# Shaping a minibinder against a sigma 54 core-binding domain

A tryptophan flanked by lysines and an arginine marks one side of this binding site, with a patch of leucines and phenylalanines nearby. The target is the RNA polymerase sigma factor 54 core-binding domain-containing protein of Niallia circulans, possibly just one domain of it.

Target: MNNPLIEVDQYIDEKINNLIDYVKSPSGNLYDFLLEQARFLNLSTLDFKYLSYFIYTVDENGYLSQPLESICSDFHIEKEKGEFILDILHGLEPAGIGARNLQESLLIQLQRKYSDNKLAQLIITDYFNLFASKKWRLIEKKLSVSIKKIQEIKDLIETLQPRPGL

Starting binder: SFARSLRKALKKVPELTEQQQQEAQFYLLFADGDEEYDEEEEEFDPEEAAAAQAAAERLAASFDNSSPEQLKQNIREVLKRYQ

Computed backbone of the complex, before any changes:
Amino acid sequence: MNNPLIEVDQYIDEKINNLIDYVKSPSGNLYDFLLEQARFLNLSTLDFKYLSYFIYTVDENGYLSQPLESICSDFHIEKEKGEFILDILHGLEPAGIGARNLQESLLIQLQRKYSDNKLAQLIITDYFNLFASKKWRLIEKKLSVSIKKIQEIKDLIETLQPRPGL
Amino acid sequence: SFARSLRKALKKVPELTEQQQQEAQFYLLFADGDEEYDEEEEEFDPEEAAAAQAAAERLAASFDNSSPEQLKQNIREVLKRYQ
Repeated sequence: MNNPLIEVDQYIDEKINNLIDYVKSPSGNLYDFLLEQARFLNLSTLDFKYLSYFIYTVDENGYLSQPLESICSDFHIEKEKGEFILDILHGLEPAGIGARNLQESLLIQLQRKYSDNKLAQLIITDYFNLFASKKWRLIEKKLSVSIKKIQEIKDLIETLQPRPGL
Repeated sequence: SFARSLRKALKKVPELTEQQQQEAQFYLLFADGDEEYDEEEEEFDPEEAAAAQAAAERLAASFDNSSPEQLKQNIREVLKRYQ
């Protein structure tokens, strides 16, 4: 008797095993740390296996190594399910782990470590390219904040981890 | 300044993905300590632009093999050479 959940479970196990064989590092400490956290979340068996696969797609810098859409296609799951699993990954330590890019990682770190600094979060969300390109007078005009305040945000963001997996 | 020329050059390096280009801009932001804030473009200097493009290409070649701190230090050394 074929149980659809058993077939999905075996498929996920196969994908995880293939990924582990390819990406296994000498220490593997990041993956063990993330998996230990995942075990305490009381996820369903299937959701835990999805999260485990997402964990193993995190690269050595701490970023998701495949587009979310590609992962969802490989597992034949809806985008909403993939976003749910990714949100769980984004909630794990270290802050910013599993982000799709630098901007997302920094925003996750700001929201966790500096949740009351709305200006920093706004700059990373909506003014990231202007901020990084030192077009700070444009930000000053748009937000009615001083260059000194923007400099303070730069100093704060400099304390974050641009590659959280290291 | 050279930092501005390097910012422009990094946006145009074909070896960097768009995400890597964003990371490079971020590392330059932190490596460039006391650089002026600029709303207007400087006068074009073709020698500076060519040097900045060459520096950007060298940074891109080491991008995946260097840590964030090493990339910031490499950028600082480039900025000092052309200051």

All structures here are computed, and each outcome comes from comparing modelled interfaces, not from measurement.

The 83-residue binder lays its second helix against the target, with its Phe26 among the target's Leu102, Leu106, Phe128, Phe131 and Ile157. An acidic loop follows that helix. Mutations are always in the binder, and each mutant is compared with the parent, the best design so far. Residues numbered 100 or above are the target's.

## E23Q/Q25L/L29I

Problem: Glu23 forms a salt bridge with Arg163, Gln25 grazes Ala132, and Leu29 nestles among Phe131, Lys134, Trp136 and Lys154. What does E23Q/Q25L/L29I do?

Solution: The mutant is predicted to bind worse. Ile29 keeps leucine's partners and, like Leu25, touches Ala132, but Gln23 leaves Arg163 for Leu102. The missing charge pair may outweigh the added packing.

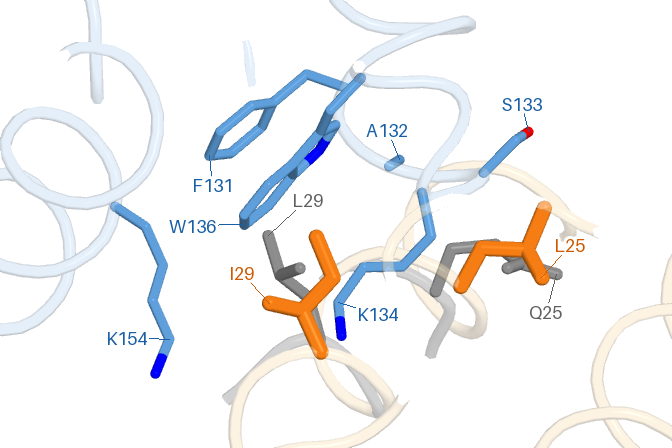
L29I and Q25L near Phe131, Ala132, Lys134 and Trp136, with old side chains gray, new ones orange and target residues blue. Here and below, any dashes link polar atoms that lie close in one sampled model; a bond that most other predictions lack is treated as absent in the text.

## E23W/E39V/S66Y

Problem: Glu23 and Ser66 both engage Arg163, the serine through a backbone hydrogen bond, while Glu39 has no lasting partner. How does E23W/E39V/S66Y fare?

Solution: The predicted loss is large. Trp23 reaches the target's Asn61, Tyr63 and Leu102, and Val39 meets Lys135 and Arg137, but Tyr66 finds nothing. Losing both links to Arg163 probably hurts, as may Phe26 slipping off Phe128 and Phe131.

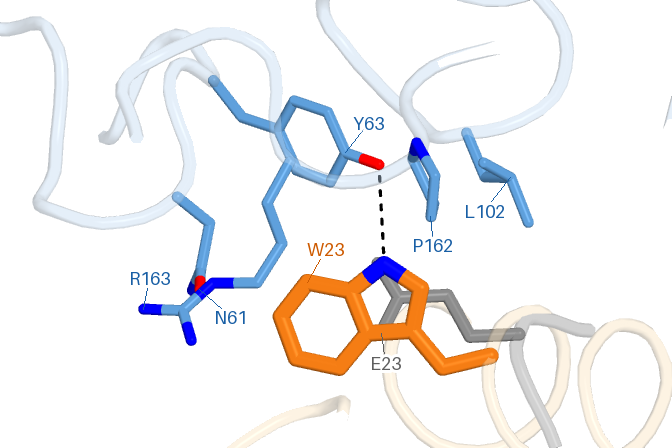
E23W beside the target's Asn61, Tyr63, Leu102 and Arg163.

## L29F/E35A/E36Q

Problem: Leu29 sits between Phe131 and Trp136, while Glu35 and Glu36 only brush Lys134. What follows from L29F/E35A/E36Q?

Solution: This mutant is predicted to bind far worse, and its placement on the target is uncertain. The ring may crowd the leucine's niche, or the loop may miss its negative charge.

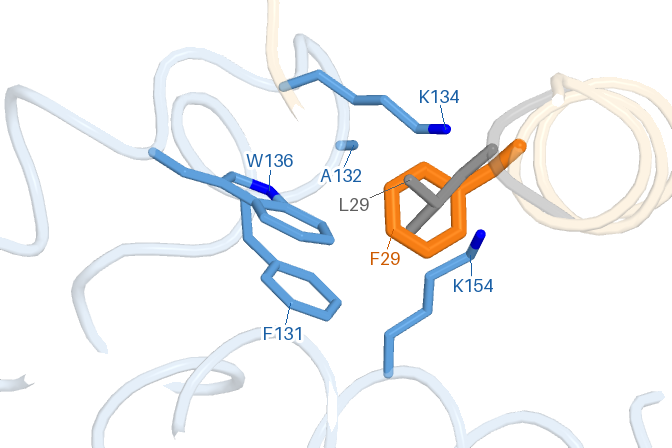
L29F with Phe131, Lys134, Trp136 and Lys154.

## Q19R/L29W/F63Y

Problem: Gln19 rests on Asn101, Leu29 occupies its niche, and the binder's Phe63 skims Arg163. Does Q19R/L29W/F63Y help?

Solution: No, it brings a large predicted loss, with no reliable binding geometry. Tryptophan's bulk is a plausible cause, though the other mutations cannot be excluded.

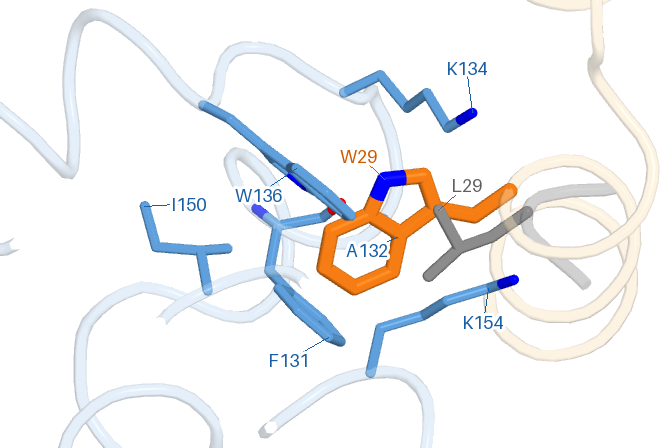
L29W, laid onto the parent's pose, near Phe131, Trp136, Ile150 and Lys154.

## L29E/Y37N/E39L

Problem: Leu29 and Tyr37 both lie against Lys134, and Glu39 is free. What is the effect of L29E/Y37N/E39L?

Solution: Predicted binding is far worse, and the mutant settles into no dependable position. Despite the nearby lysines, a carboxylate at 29 may pay heavily for shedding water beside aromatic rings.

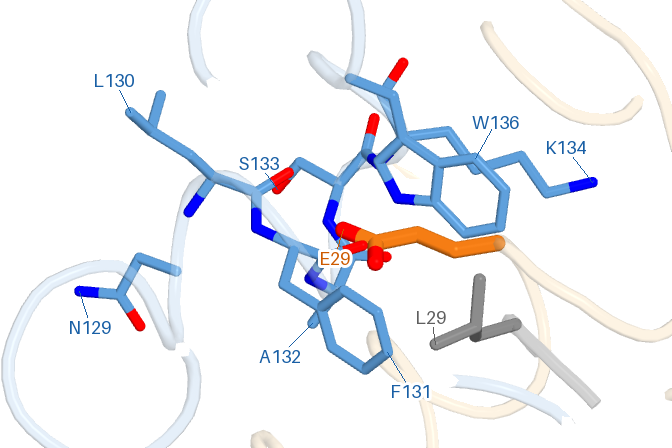
L29E, laid onto the parent's pose, near Phe131, Lys134 and Trp136.

## R7Y/F30R/P68W

Problem: Arg7 touches Ser133, Phe30 covers Lys154, Ile157 and Glu158, and Pro68 meets Pro162 and Arg163. Where does R7Y/F30R/P68W lead?

Solution: It leads to a large predicted loss and a complex too uncertain to interpret. Arginine could be repelled by Lys154, or tryptophan could overfill the proline's space.

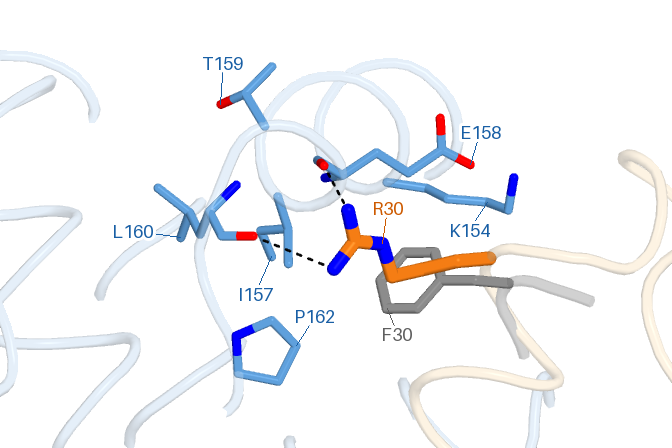
F30R beside Lys154, Ile157 and Glu158.

## E39D

Problem: Glu39, in the binder's loop, makes no sustained contact. Does shortening it with E39D matter?

Solution: Yes, the mutant is predicted to bind better and becomes the parent. Asp39 lies against Lys135 and Arg137 and hydrogen-bonds to the backbone of Trp136, Arg137 and Leu138, while Tyr37 also reaches Arg137. In this loop, the shorter side chain seems to position its carboxylate well for backbone NH groups.

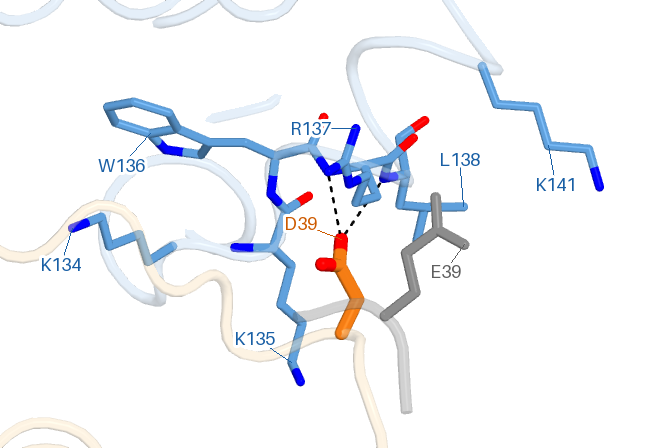
E39D with Lys135, Trp136, Arg137 and Leu138.

## Q19N/E36P/Y37E

Problem: Gln19 now touches the target's Tyr63, Glu36 grazes Lys134, and Tyr37 spreads over Lys134, Trp136, Arg137 and Ile147. What happens with Q19N/E36P/Y37E?

Solution: The result is a predicted gain, and all three mutations carry forward. Pro36 takes over the packing on Trp136 and Ile147, Glu37 pairs its backbone with that of Lys134, and Asn19 hydrogen-bonds to the Leu102 backbone. Proline may stiffen the loop while offering a nonpolar face, though its own contribution is not isolated.

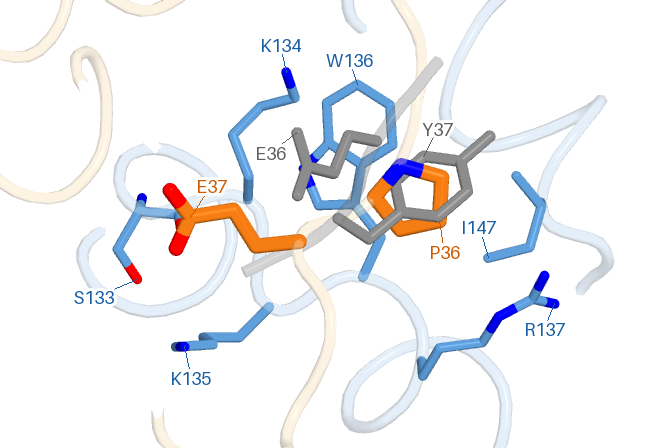
Y37E and E36P near Lys134, Trp136, Arg137 and Ile147.

## R7F/Q22M/F30L

Problem: Arg7 leans on Ser133, and Phe30 on Lys154, Ile157 and Glu158. Gln22 touches Phe128 and hydrogen-bonds to the backbone of Leu102 and Gln103. How does R7F/Q22M/F30L compare?

Solution: It is predicted to bind better and is the new parent. Met22 packs against Leu102, Gln103 and Phe128, Phe7 covers Ala132 and Ser133, and Leu30 keeps only Glu158. Leu29 and Asp32 gain backbone hydrogen bonds with Lys154. Methionine plausibly suits its oily surroundings, and the smaller leucine may give Lys154 room.

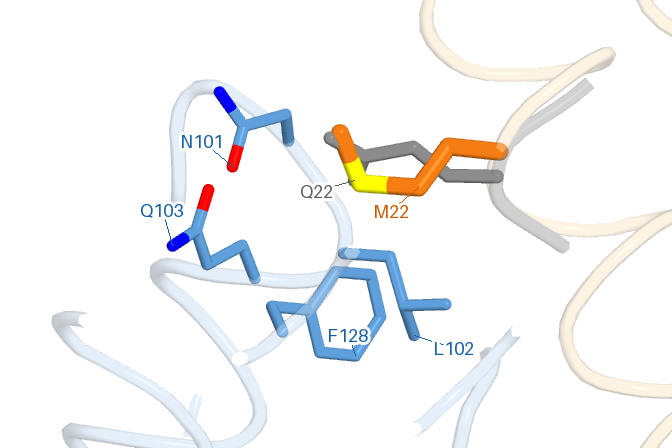
Q22M among Asn101, Leu102, Gln103 and Phe128.

## N19W/D34T/S66E

Problem: Asn19 bonds to the Leu102 backbone and Ser66 to Arg163. Asp34 contacts Gln151 and forms a salt bridge with Lys154, close to the like-charged Asp155. What comes of N19W/D34T/S66E?

Solution: A large predicted loss follows. Glu66 preserves its backbone bond, but Trp19 merely rests on Asn101 and Thr34 disengages. The lost polar contacts probably outweigh any relief from repulsion by Asp155.

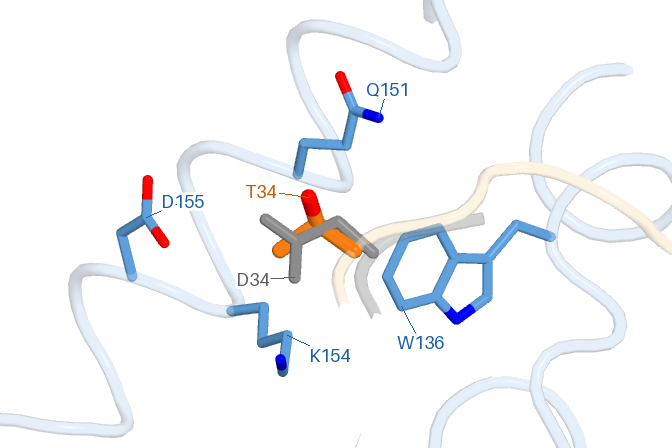
D34T near Gln151, Lys154 and Asp155.

## N19Q/S67T/V78I

Problem: Asn19 sits against Asn101 and bonds to Leu102, Ser67 brushes Arg163, and Val78 has no target partner. What do the conservative mutations N19Q/S67T/V78I do?

Solution: The mutant is predicted to bind worse. Thr67 and Ile78 add no contacts, while Gln19 loses the hydrogen bond and only skims the target. Its extra methylene likely misplaces the amide.

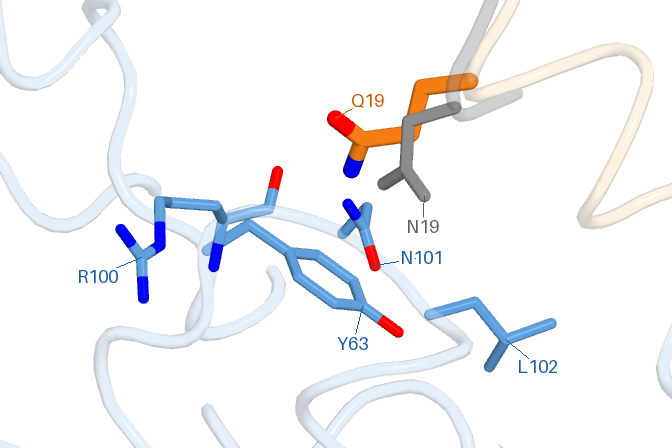
N19Q beside the target's Tyr63, Arg100, Asn101 and Leu102.

## M22Y

Problem: Met22 lies against Leu102, Gln103 and Phe128. Is an aromatic ring, M22Y, a better fit?

Solution: This mutation gives a predicted loss. Tyr22 keeps the same neighbours, but farther along, Leu29 and Glu35 lose contacts with Lys134, and Asp34 its packing on Gln151. The rigid ring may shift the binder where flexible methionine adapts.

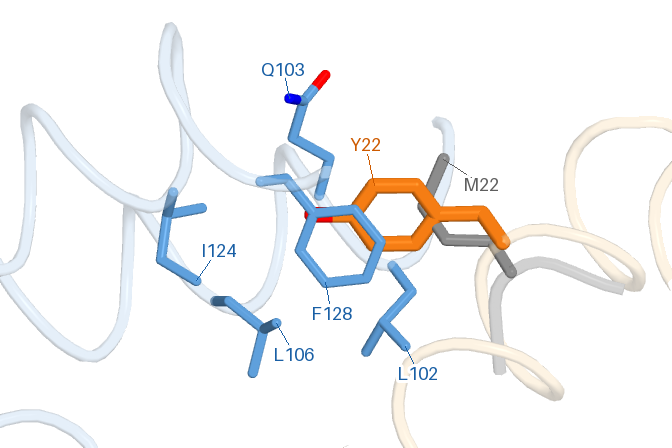
M22Y with Leu102, Gln103, Leu106 and Phe128.

## M22W/E23W/E35Y

Problem: Met22 packs by Phe128, Glu23 pairs with Arg163, and Glu35 makes a backbone hydrogen bond with Lys134. How does M22W/E23W/E35Y perform?

Solution: It is predicted to bind far worse, with no trustworthy arrangement on the target. Adjacent tryptophans may crowd the helix face, and the salt-bridging glutamate is gone too.

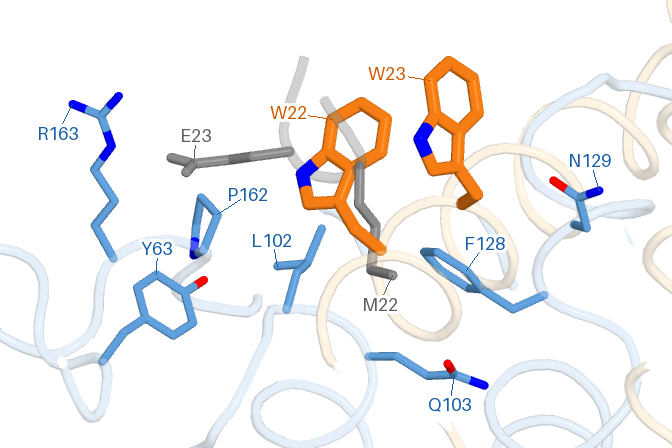
M22W and E23W, laid onto the parent's pose, near Leu102, Phe128 and Arg163.

## L29N/D32P/S67A

Problem: Leu29 packs on Phe131, Ala132, Lys134 and Lys154. Asp32 forms a salt bridge with Lys134 and a backbone bond with Lys154, while Ser67 grazes Arg163. What results from L29N/D32P/S67A?

Solution: The predicted loss is large, despite new salt bridges from Lys72 and Arg76 to Glu158. Asn29 stays by Phe131 but gives up Lys154, and Pro32 and Ala67 make no steady contact. The binder's hold on the two lysines appears to unravel.

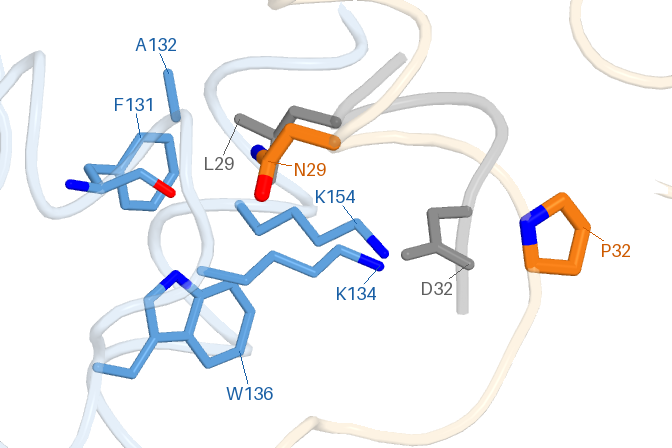
L29N and D32P near Phe131, Lys134, Trp136 and Lys154.

## Q25L/L30F/P36A

Problem: Gln25 is free, Leu30 touches Glu158, and Pro36 rests on Trp136, Arg137 and Ile147. Which way does Q25L/L30F/P36A go?

Solution: It is predicted to bind worse. Leu25 reaches Phe128 and Phe30 regains Lys154 and Ile157, but Ala36 keeps only Trp136. Backbone bonds from Leu29, Asp32 and Glu35 to the lysines vanish, suggesting that the loop's shape matters more than the added packing.

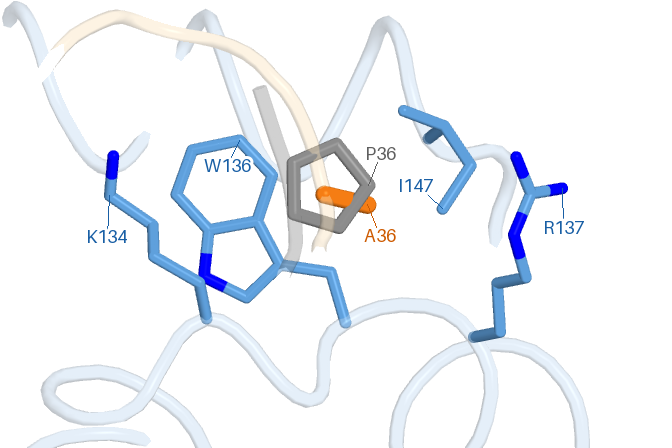
P36A beside Trp136, Arg137 and Ile147.

## E23I

Problem: Glu23 both packs against Arg163 and pairs with its charge. What does E23I do alone?

Solution: It causes a predicted loss. Ile23 touches the target's Tyr63, Leu102 and Arg163 but cannot form a salt bridge. This is the clearest hint that the position needs its charge, consistent with the glutamine and tryptophan mutants.

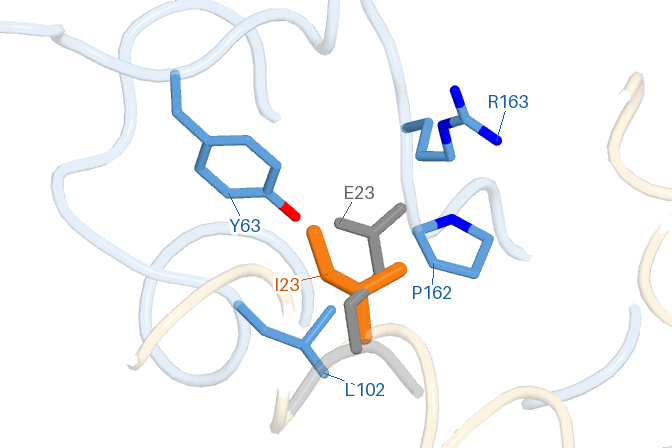
E23I among the target's Tyr63, Leu102, Pro162 and Arg163.

## R4Q/D39E/L59I

Problem: Arg4 and Leu59 have no steady target partners, and Asp39 now just rests on Arg137. What is the effect of R4Q/D39E/L59I?

Solution: Predicted binding is about the same, so the parent stays. Gln4 hydrogen-bonds to the Ser133 backbone, Glu39 touches Leu138, and Ile59 remains uninvolved. Aspartate's earlier advantage may have faded as the loop changed, or Gln4 may compensate.

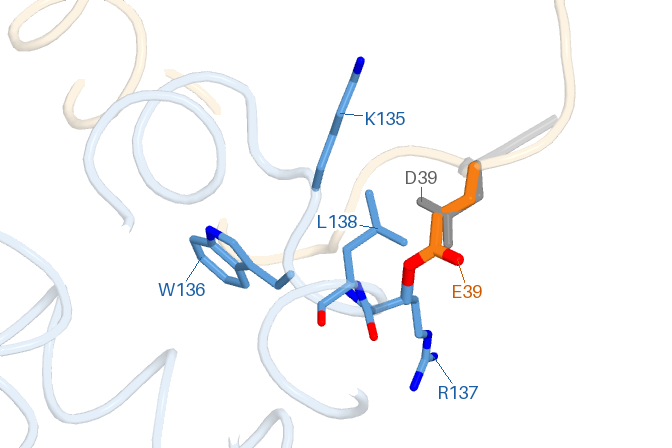
D39E near Lys135, Trp136, Arg137 and Leu138.

## What this target wants

The best design carries R7F/Q19N/Q22M/F30L/E36P/Y37E/E39D. It is predicted to bind far better than the start, with a confidently modelled interface.

Final binder: SFARSLFKALKKVPELTENQQMEAQFYLLLADGDEPEDDEEEEFDPEEAAAAQAAAERLAASFDNSSPEQLKQNIREVLKRYQ

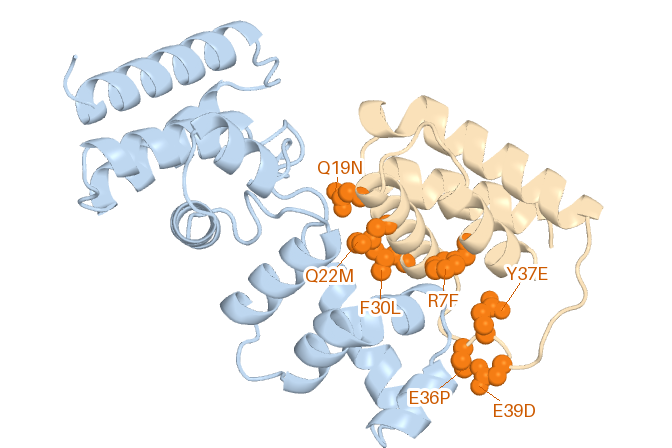
The final complex, with the target pale blue, the binder pale orange and the side chains that differ from the start as orange spheres.

The predictions favor a nonpolar helix face of well-matched side chains: flexible Met22 against Leu102 and Phe128, Phe26 against Leu102, Leu106 and Ile157, and Leu29 beside Phe131. Phe26 was never varied, and every replacement of Leu29 came with a predicted loss, though always alongside other mutations. Phe7 and Leu30 fit at the margins.

Around that face, they favor precise polar contacts: a short amide at 19 for the Leu102 backbone, glutamate at 23 for Arg163, and aspartates at 32 and 34 for Lys134 and Lys154. The loop does best with backbone bonds to those lysines, proline at 36 against Trp136, and an acidic residue at 39.

They disfavor large rings at 22, 23 and 29, polar side chains at 29, and trading salt bridges or loop hydrogen bonds for extra hydrophobic contact.